# Reading a nanobody interface with RidA

The starting design is a 122-residue nanobody that lies across a helical face and a neighboring strand of RidA, an enamine deaminase from an unclassified Chloroflexota bacterium. All structures and outcomes here are computed predictions, not measurements.

Target: MPDRQLYSTRTKWEFQIGYSRAVRDGEHVRLAGTAGLDDNGAPVPGGAAAQMRRAFEIAERALKEVGARFEDVVMTRIYVKDATDIMDVSVVHGEVFRDIRPATTIVQAGFVDPGILVEIEMEALVRH

Starting nanobody: EVQLQASGGGFVQPGGSLRLSCAASGADVSDSPGGWFRQAPGKEREFVSAIIPFGPGGHYYADSVKGRFTISRDNSKNTVYLQMNSLRAEDTATYYCAWVRLVDGGKIEYYWGQGTQVTVSS

The two are predicted to dock like this:
Amino acid sequence: MPDRQLYSTRTKWEFQIGYSRAVRDGEHVRLAGTAGLDDNGAPVPGGAAAQMRRAFEIAERALKEVGARFEDVVMTRIYVKDATDIMDVSVVHGEVFRDIRPATTIVQAGFVDPGILVEIEMEALVRH
Amino acid sequence: EVQLQASGGGFVQPGGSLRLSCAASGADVSDSPGGWFRQAPGKEREFVSAIIPFGPGGHYYADSVKGRFTISRDNSKNTVYLQMNSLRAEDTATYYCAWVRLVDGGKIEYYWGQGTQVTVSS
């Protein structure tokens, strides 16, 4: 465990419930599920596409803090509240990952916060 | 420019089946999400089904049609299909196909076909 890097965002919840936004252990990086929240923790306006773009901004910062980047991502998992948003979130995923082409799973899921429409997990492998 | 032609609608008795087709021309849409929506008289257009070119499932449905409708794609014909089984009067609507893509460096744009009428009646 001495080689493990932990990354936290600006929320107190990470300490209270004992989780990290990102964990790097050697070459392996894992991002916790990331929703499109503003700096106050509220879902951004503009629907699932806007929430997903915001989630990617947050995820990119988390990756950078542990020495990774989107090009290192090998797996994405997309959780979507309503099937009506599947087409939009798929296109937004392609905005970032069209050429990187990680293994990708999309599933419909319920969220505890009713304002969240989409949430993203990522795994990266850093080979430098 | 992408043009979409939906077809296959008609009259059918409750419990019957229809197969809708949506052929795209003017661009290859095989790597883009496609889907079906419907609009009954006096109601808003609602989501029916989508087919996504990636992920293990790739096929998504509104709760009201799960188990009865099946979406599929034939990329060699640039066409998306909706097989509708066990049709009910509530399925009566104009059915529209749609494709969605990124344009202008990240803007999402929907392309809509003309509708095809499905009428389920005794």

Numbering runs sequentially along each chain, without an antibody scheme. Binder P33, F37, A50, I52 and V100 surround target M87, while binder F54 and Y60 reach the strand at target I106. In CDR3, Y110 hydrogen-bonds to target D88, and the G106 backbone to target R53.

Substitutions are always in the binder. Each design is made from, and compared with, the parent sequence, meaning the best so far.

## P56I/I108R/Y110R

P56 in CDR2 grazes target T104. In CDR3, I108 brushes target A49, R53, D88, V91 and V92, and Y110 rests against target D88, hydrogen-bonding to it. Is the modelled complex more or less stable with these substitutions?

Much less stable. No reliable pose emerges. Arginine could in principle pair with target D88, but it may poorly replace a ring that also packs there.

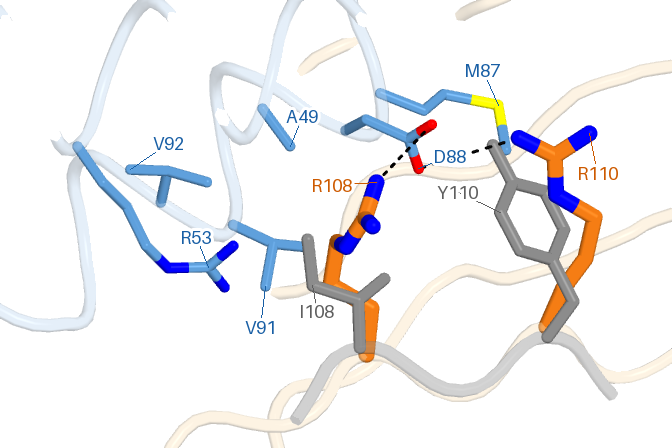
I108R/Y110R near target R53, D88 and V91, with old side chains gray, new ones orange and target residues blue. Throughout, dashed lines are the polar contacts of just the one model drawn; the description keeps to bonds found in a majority of the models.

## G34I/G35E/V100G

G34 and G35 in CDR1 skim target M87, and V100 in CDR3 packs against target M87 and V91. If the binder carries these substitutions, does predicted binding get stronger?

No, it weakens. The binder's placement is uncertain. Glycine removes a hydrophobic side chain, and glutamate may bring charge into nonpolar surroundings.

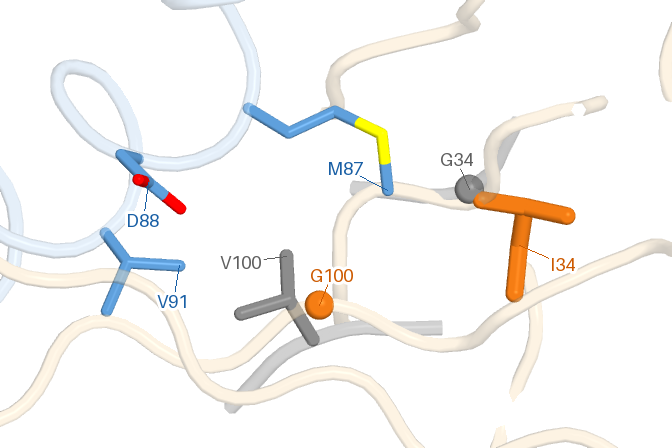
V100G/G34I, overlaid on the parent's pose, near target M87, D88 and V91.

## G35V/L102F/Y110N

G35 lies at the edge of target M87, L102 in CDR3 meets target V91 and E95, and Y110 holds target D88. Is predicted binding tighter, looser or the same?

Far looser. Without a dependable pose, crowding by the larger residues and loss of the tyrosine ring are only possible explanations.

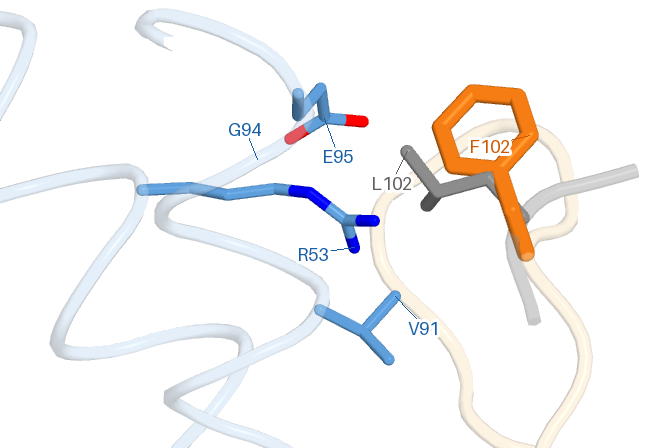
L102F, overlaid on the parent's pose, near target V91 and E95.

## I52V/G55A/L102V

In CDR2, I52 packs against target I86, M87 and S90, and G55 grazes target T104. L102 touches target V91 and E95. Are these substitutions a predicted upgrade for binding?

Yes, an upgrade, and this becomes the parent sequence. V52 keeps only target S90, A55 and V102 retain their predecessors' contacts, and binder P33 gains target S90. Shorter side chains may let the loops settle against the helix, though no single substitution can take the credit.

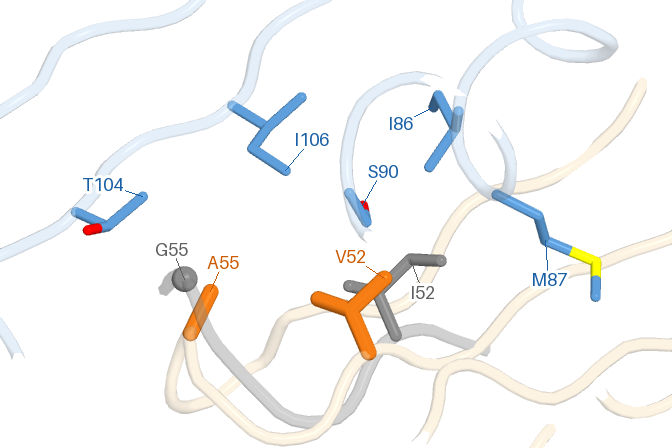
I52V/G55A near target I86, M87, S90 and T104.

## F54H/V100Y/Y110W

F54 in CDR2 spans target S90, H93, T104 and I106. V100 covers target M87 and V91, and Y110 now contacts both target M87 and D88. Do these substitutions strengthen modelled binding?

No, it gets much weaker. No convincing arrangement is found. Histidine is more polar than phenylalanine, and the larger rings may not fit against the helix.

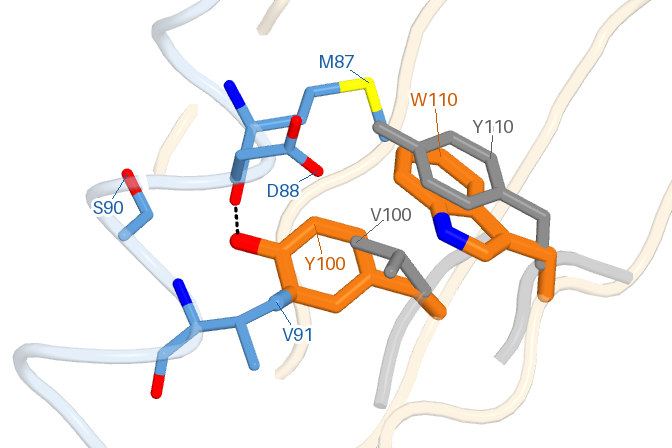
V100Y/Y110W near target M87, D88 and V91.

## P33V/G34M/P56A

P33 in CDR1 rests on target M87, S90 and V91. G34 skims target M87, and P56 has no lasting contact. Is the predicted complex more or less stable with these substitutions?

More stable, so this is the new parent sequence. V33 and M34 keep the same partners, while A56 forms a backbone-to-backbone hydrogen bond with target T104. Binder A55 takes over from F54 against target I106. Unlike proline, alanine has a backbone NH to donate, which may help CDR2 engage the strand.

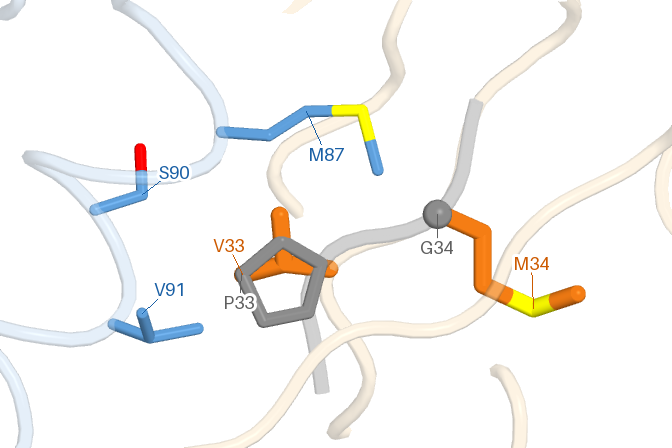
P33V/G34M near target M87, S90 and V91.

## A50W/G106W/I108W

A50 in CDR2 touches target M87. The G106 backbone bonds to target R53, and I108 now packs against target D88 and V91. With these tryptophans, does predicted binding get stronger?

No, it weakens sharply. The binder finds no well-defined position, plausibly because there is too little room for such bulky rings.

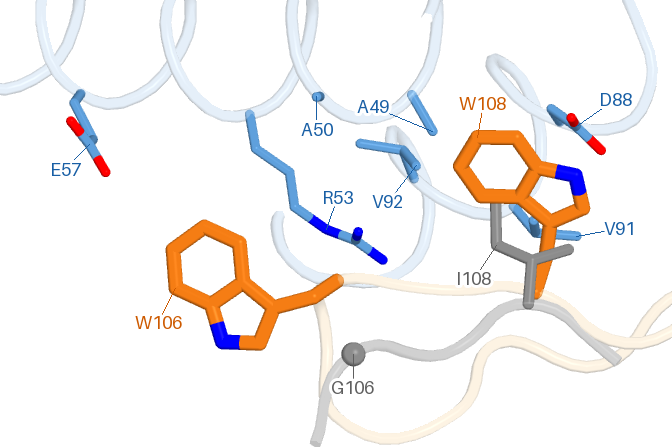
I108W/G106W, overlaid on the parent's pose, near target R53, D88 and V91.

## V33P/A55G/V100G

V33 and V100 both contact target M87 and V91, V33 also meets target S90, and A55 touches target I106. Is modelled binding tighter, looser or the same?

Much looser. The pose is unresolved. Both designs containing V100G fare poorly, suggesting that this side chain matters, although other substitutions accompany it.

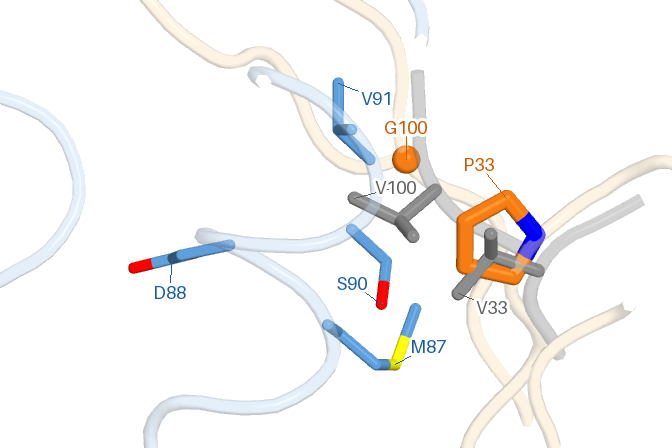
V33P/V100G near target M87, S90 and V91.

## S32I/G57N

Neither S32 in CDR1 nor G57 in CDR2 keeps in contact with the target. Is swapping them a predicted upgrade for binding?

Yes, an upgrade, and both carry into the parent sequence. Neither new residue makes a lasting contact, so the contacts do not explain the gain. An effect on loop shape is possible.

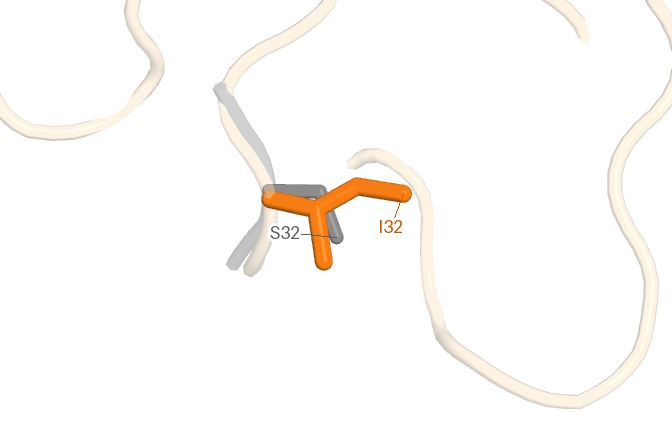
S32I, with no target residue close enough to draw.

## A56S/A98V/Y110W

The A56 backbone bonds to target T104, A98 in CDR3 grazes target M87, and Y110 contacts target M87 and D88. Do these substitutions strengthen predicted binding?

No, it gets far weaker. S56 keeps the backbone bond. V98 packs against target M87, but binder F37 loses that contact. W110 still meets target M87 and bonds to D88, without packing against the aspartate. Added bulk may disturb the fit around the methionine.

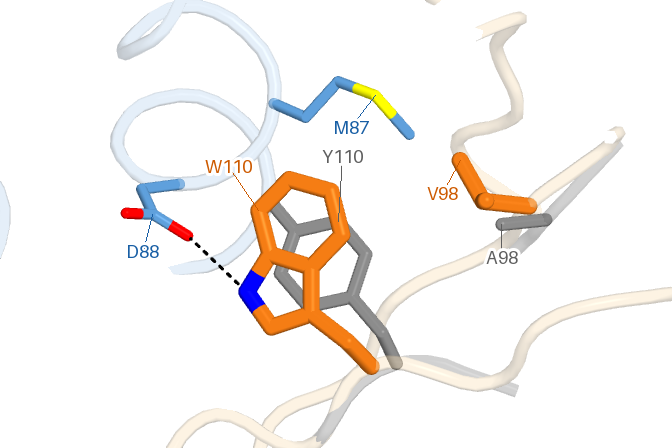
Y110W/A98V near target M87 and D88.

## V102A/G106E/Y110L

V102 touches target V91 and E95, G106 bonds to target R53, and Y110 covers target M87 and D88. Is the computed complex more or less stable with these substitutions?

Far less stable. A102 loses target V91, E106 merely brushes target R53 despite their opposite charges, and L110 only grazes target M87. The lost hydrogen bonds and thinner packing probably contribute.

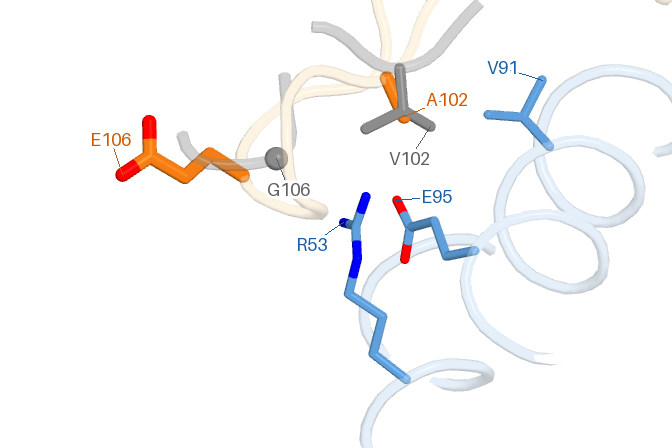
V102A/G106E near target R53, V91 and E95.

## M34Q/G35V/V100T

M34 and G35 lightly touch target M87, while V100 sits against target M87 and V91. If the binder carries these substitutions, does modelled binding get stronger?

No, it weakens greatly. There is no trustworthy pose. Threonine resembles valine in shape but brings a hydroxyl to a nonpolar patch, and position 35 may lack room for a side chain.

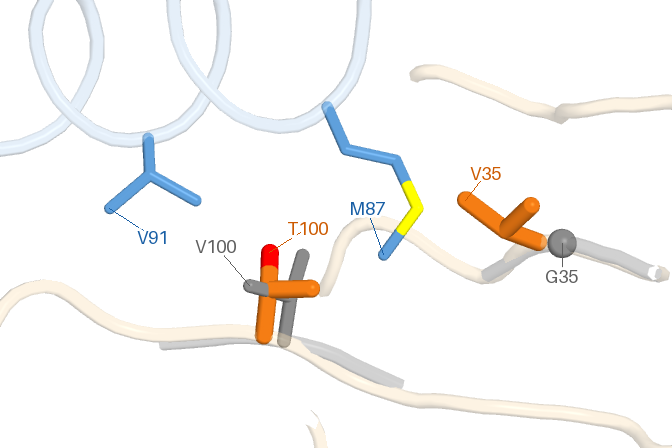
V100T/G35V near target M87 and V91.

## V33I/A55V/Y110D

V33 meets target M87, S90 and V91, A55 meets target I106, and Y110 meets target M87 and D88. Is predicted binding tighter, looser or the same?

Far looser. I33 and V55 keep their partners, but D110 loses contact, and binder A56 no longer bonds to target T104. Aspartate is likely repelled by target D88.

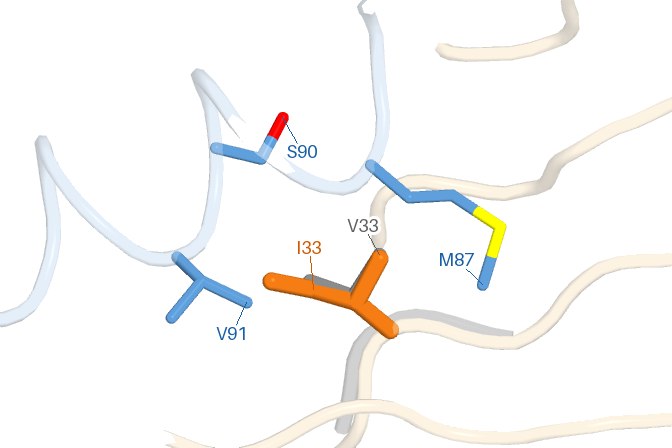
V33I near target M87, S90 and V91.

## V33P/A55G/V102L

These substitutions restore starting residues. V33 touches target M87, S90 and V91, A55 touches target I106, and V102 touches target V91 and E95. Is this a predicted upgrade for binding?

No, a large downgrade. P33 and L102 keep the same partners, and the backbone bond to target T104 moves from binder A56 to G55. Binder V52 gains target I86, and F54 regains target I106. Added contacts evidently do not guarantee improvement, and the shift in CDR2 may be unfavorable.

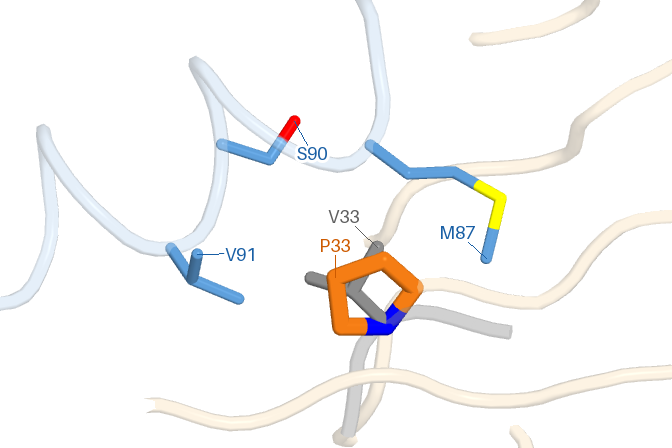
V33P near target M87, S90 and V91.

## V33T/M34V/V102P

V33 lies on target M87, S90 and V91, M34 skims target M87, and V102 lies on target V91 and E95. Do these substitutions strengthen computed binding?

No, it gets much weaker. T33 gains a hydrogen bond to target S90 but loses target V91, while V34 and P102 keep their contacts. The polar bond may not repay the lost packing, or proline may strain CDR3.

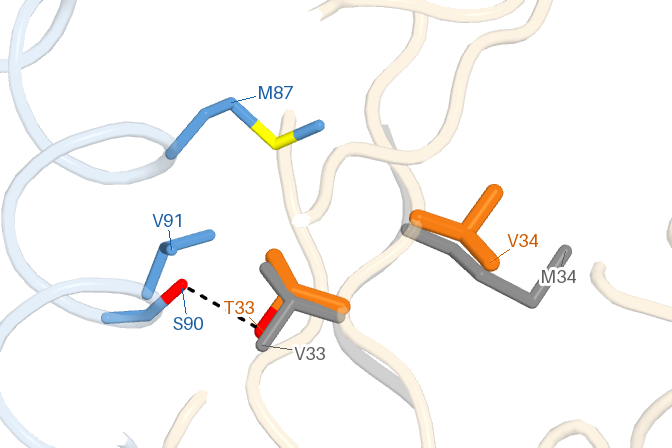
V33T/M34V near target M87, S90 and V91.

## V102P/Y110R

V102 contacts target V91 and E95, and Y110 contacts target M87 and D88. Is the predicted complex more or less stable with these substitutions?

Much less stable. P102 keeps its partners, and R110 forms a salt bridge with target D88 but gives up the tyrosine's packing. Binder I108 gains target A49, while F54 loses target T104. Charge pairing may be no substitute for the ring, though proline could share the blame.

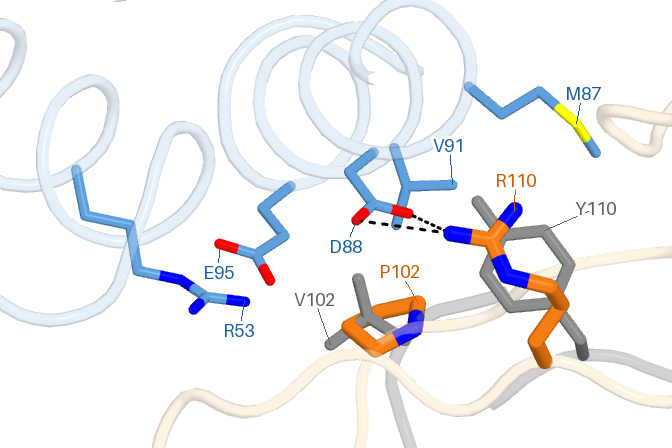
V102P/Y110R near target M87, D88, V91 and E95.

## V33M/A50W

V33 and A50 both pack against target M87, and V33 also reaches target S90 and V91. With these substitutions, does predicted binding get stronger?

No, it weakens sharply. As with the earlier A50W design, no credible pose appears, suggesting overcrowding around the target's methionine.

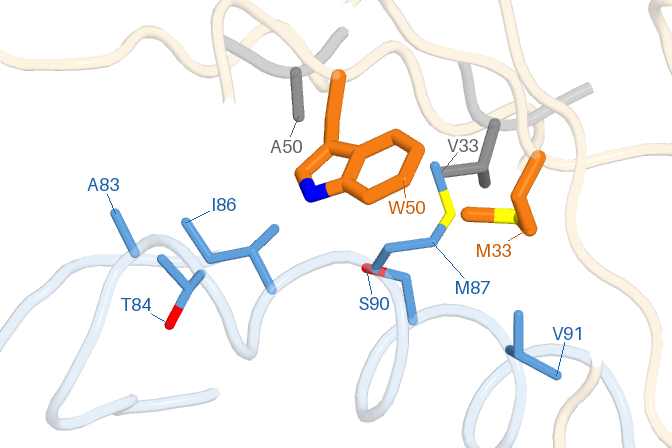
V33M/A50W near target I86, M87, S90 and V91.

## The resulting design

The best design carries S32I/P33V/G34M/I52V/G55A/P56A/G57N/L102V. Its interface is confidently modelled, and it is predicted to bind far better than the start.

Final nanobody: EVQLQASGGGFVQPGGSLRLSCAASGADVSDIVMGWFRQAPGKEREFVSAIVPFAANGHYYADSVKGRFTISRDNSKNTVYLQMNSLRAEDTATYYCAWVRVVDGGKIEYYWGQGTQVTVSS

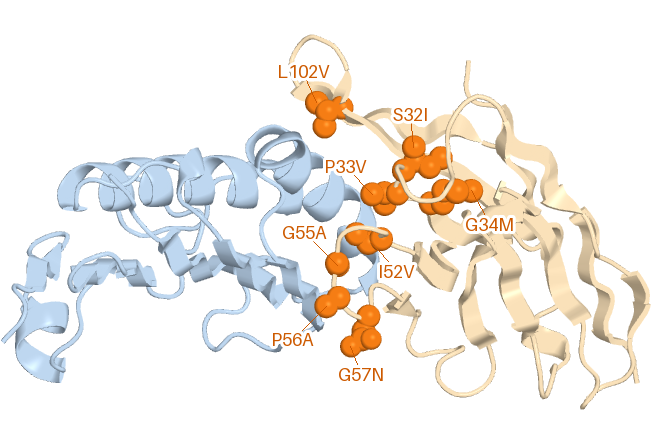
The final complex, with the target pale blue, the binder pale orange and side chains that differ from the start as orange spheres.

## What this target wants

Because substitutions come in groups, preferences at individual positions are inferences.

The predictions favor a snug nonpolar cradle for target M87 and V91, built from binder V33, F37, A50, V100, V102 and I108. At target D88 they favor binder Y110, which combines ring packing with a hydrogen bond. Every design replacing it fares far worse.

Along the strand, they favor small residues at binder 55 and 56, with A55 against target I106 and the A56 backbone bonded to target T104. Binder V52 and F54 cover target S90, and F54 extends to target H93 and T104. In the framework, F47 meets target A83 and T84, Y60 packs against target I86 and I106 and bonds to the latter's backbone, and K66 bonds to target Q108. These framework positions remain untested.

The predictions also favor keeping glycine at binder 35 and at binder 106, whose backbone holds target R53. They argue against bulky rings at binder 50 or 100, polar residues in the cradle, proline at binder 102, and negative charge facing target D88.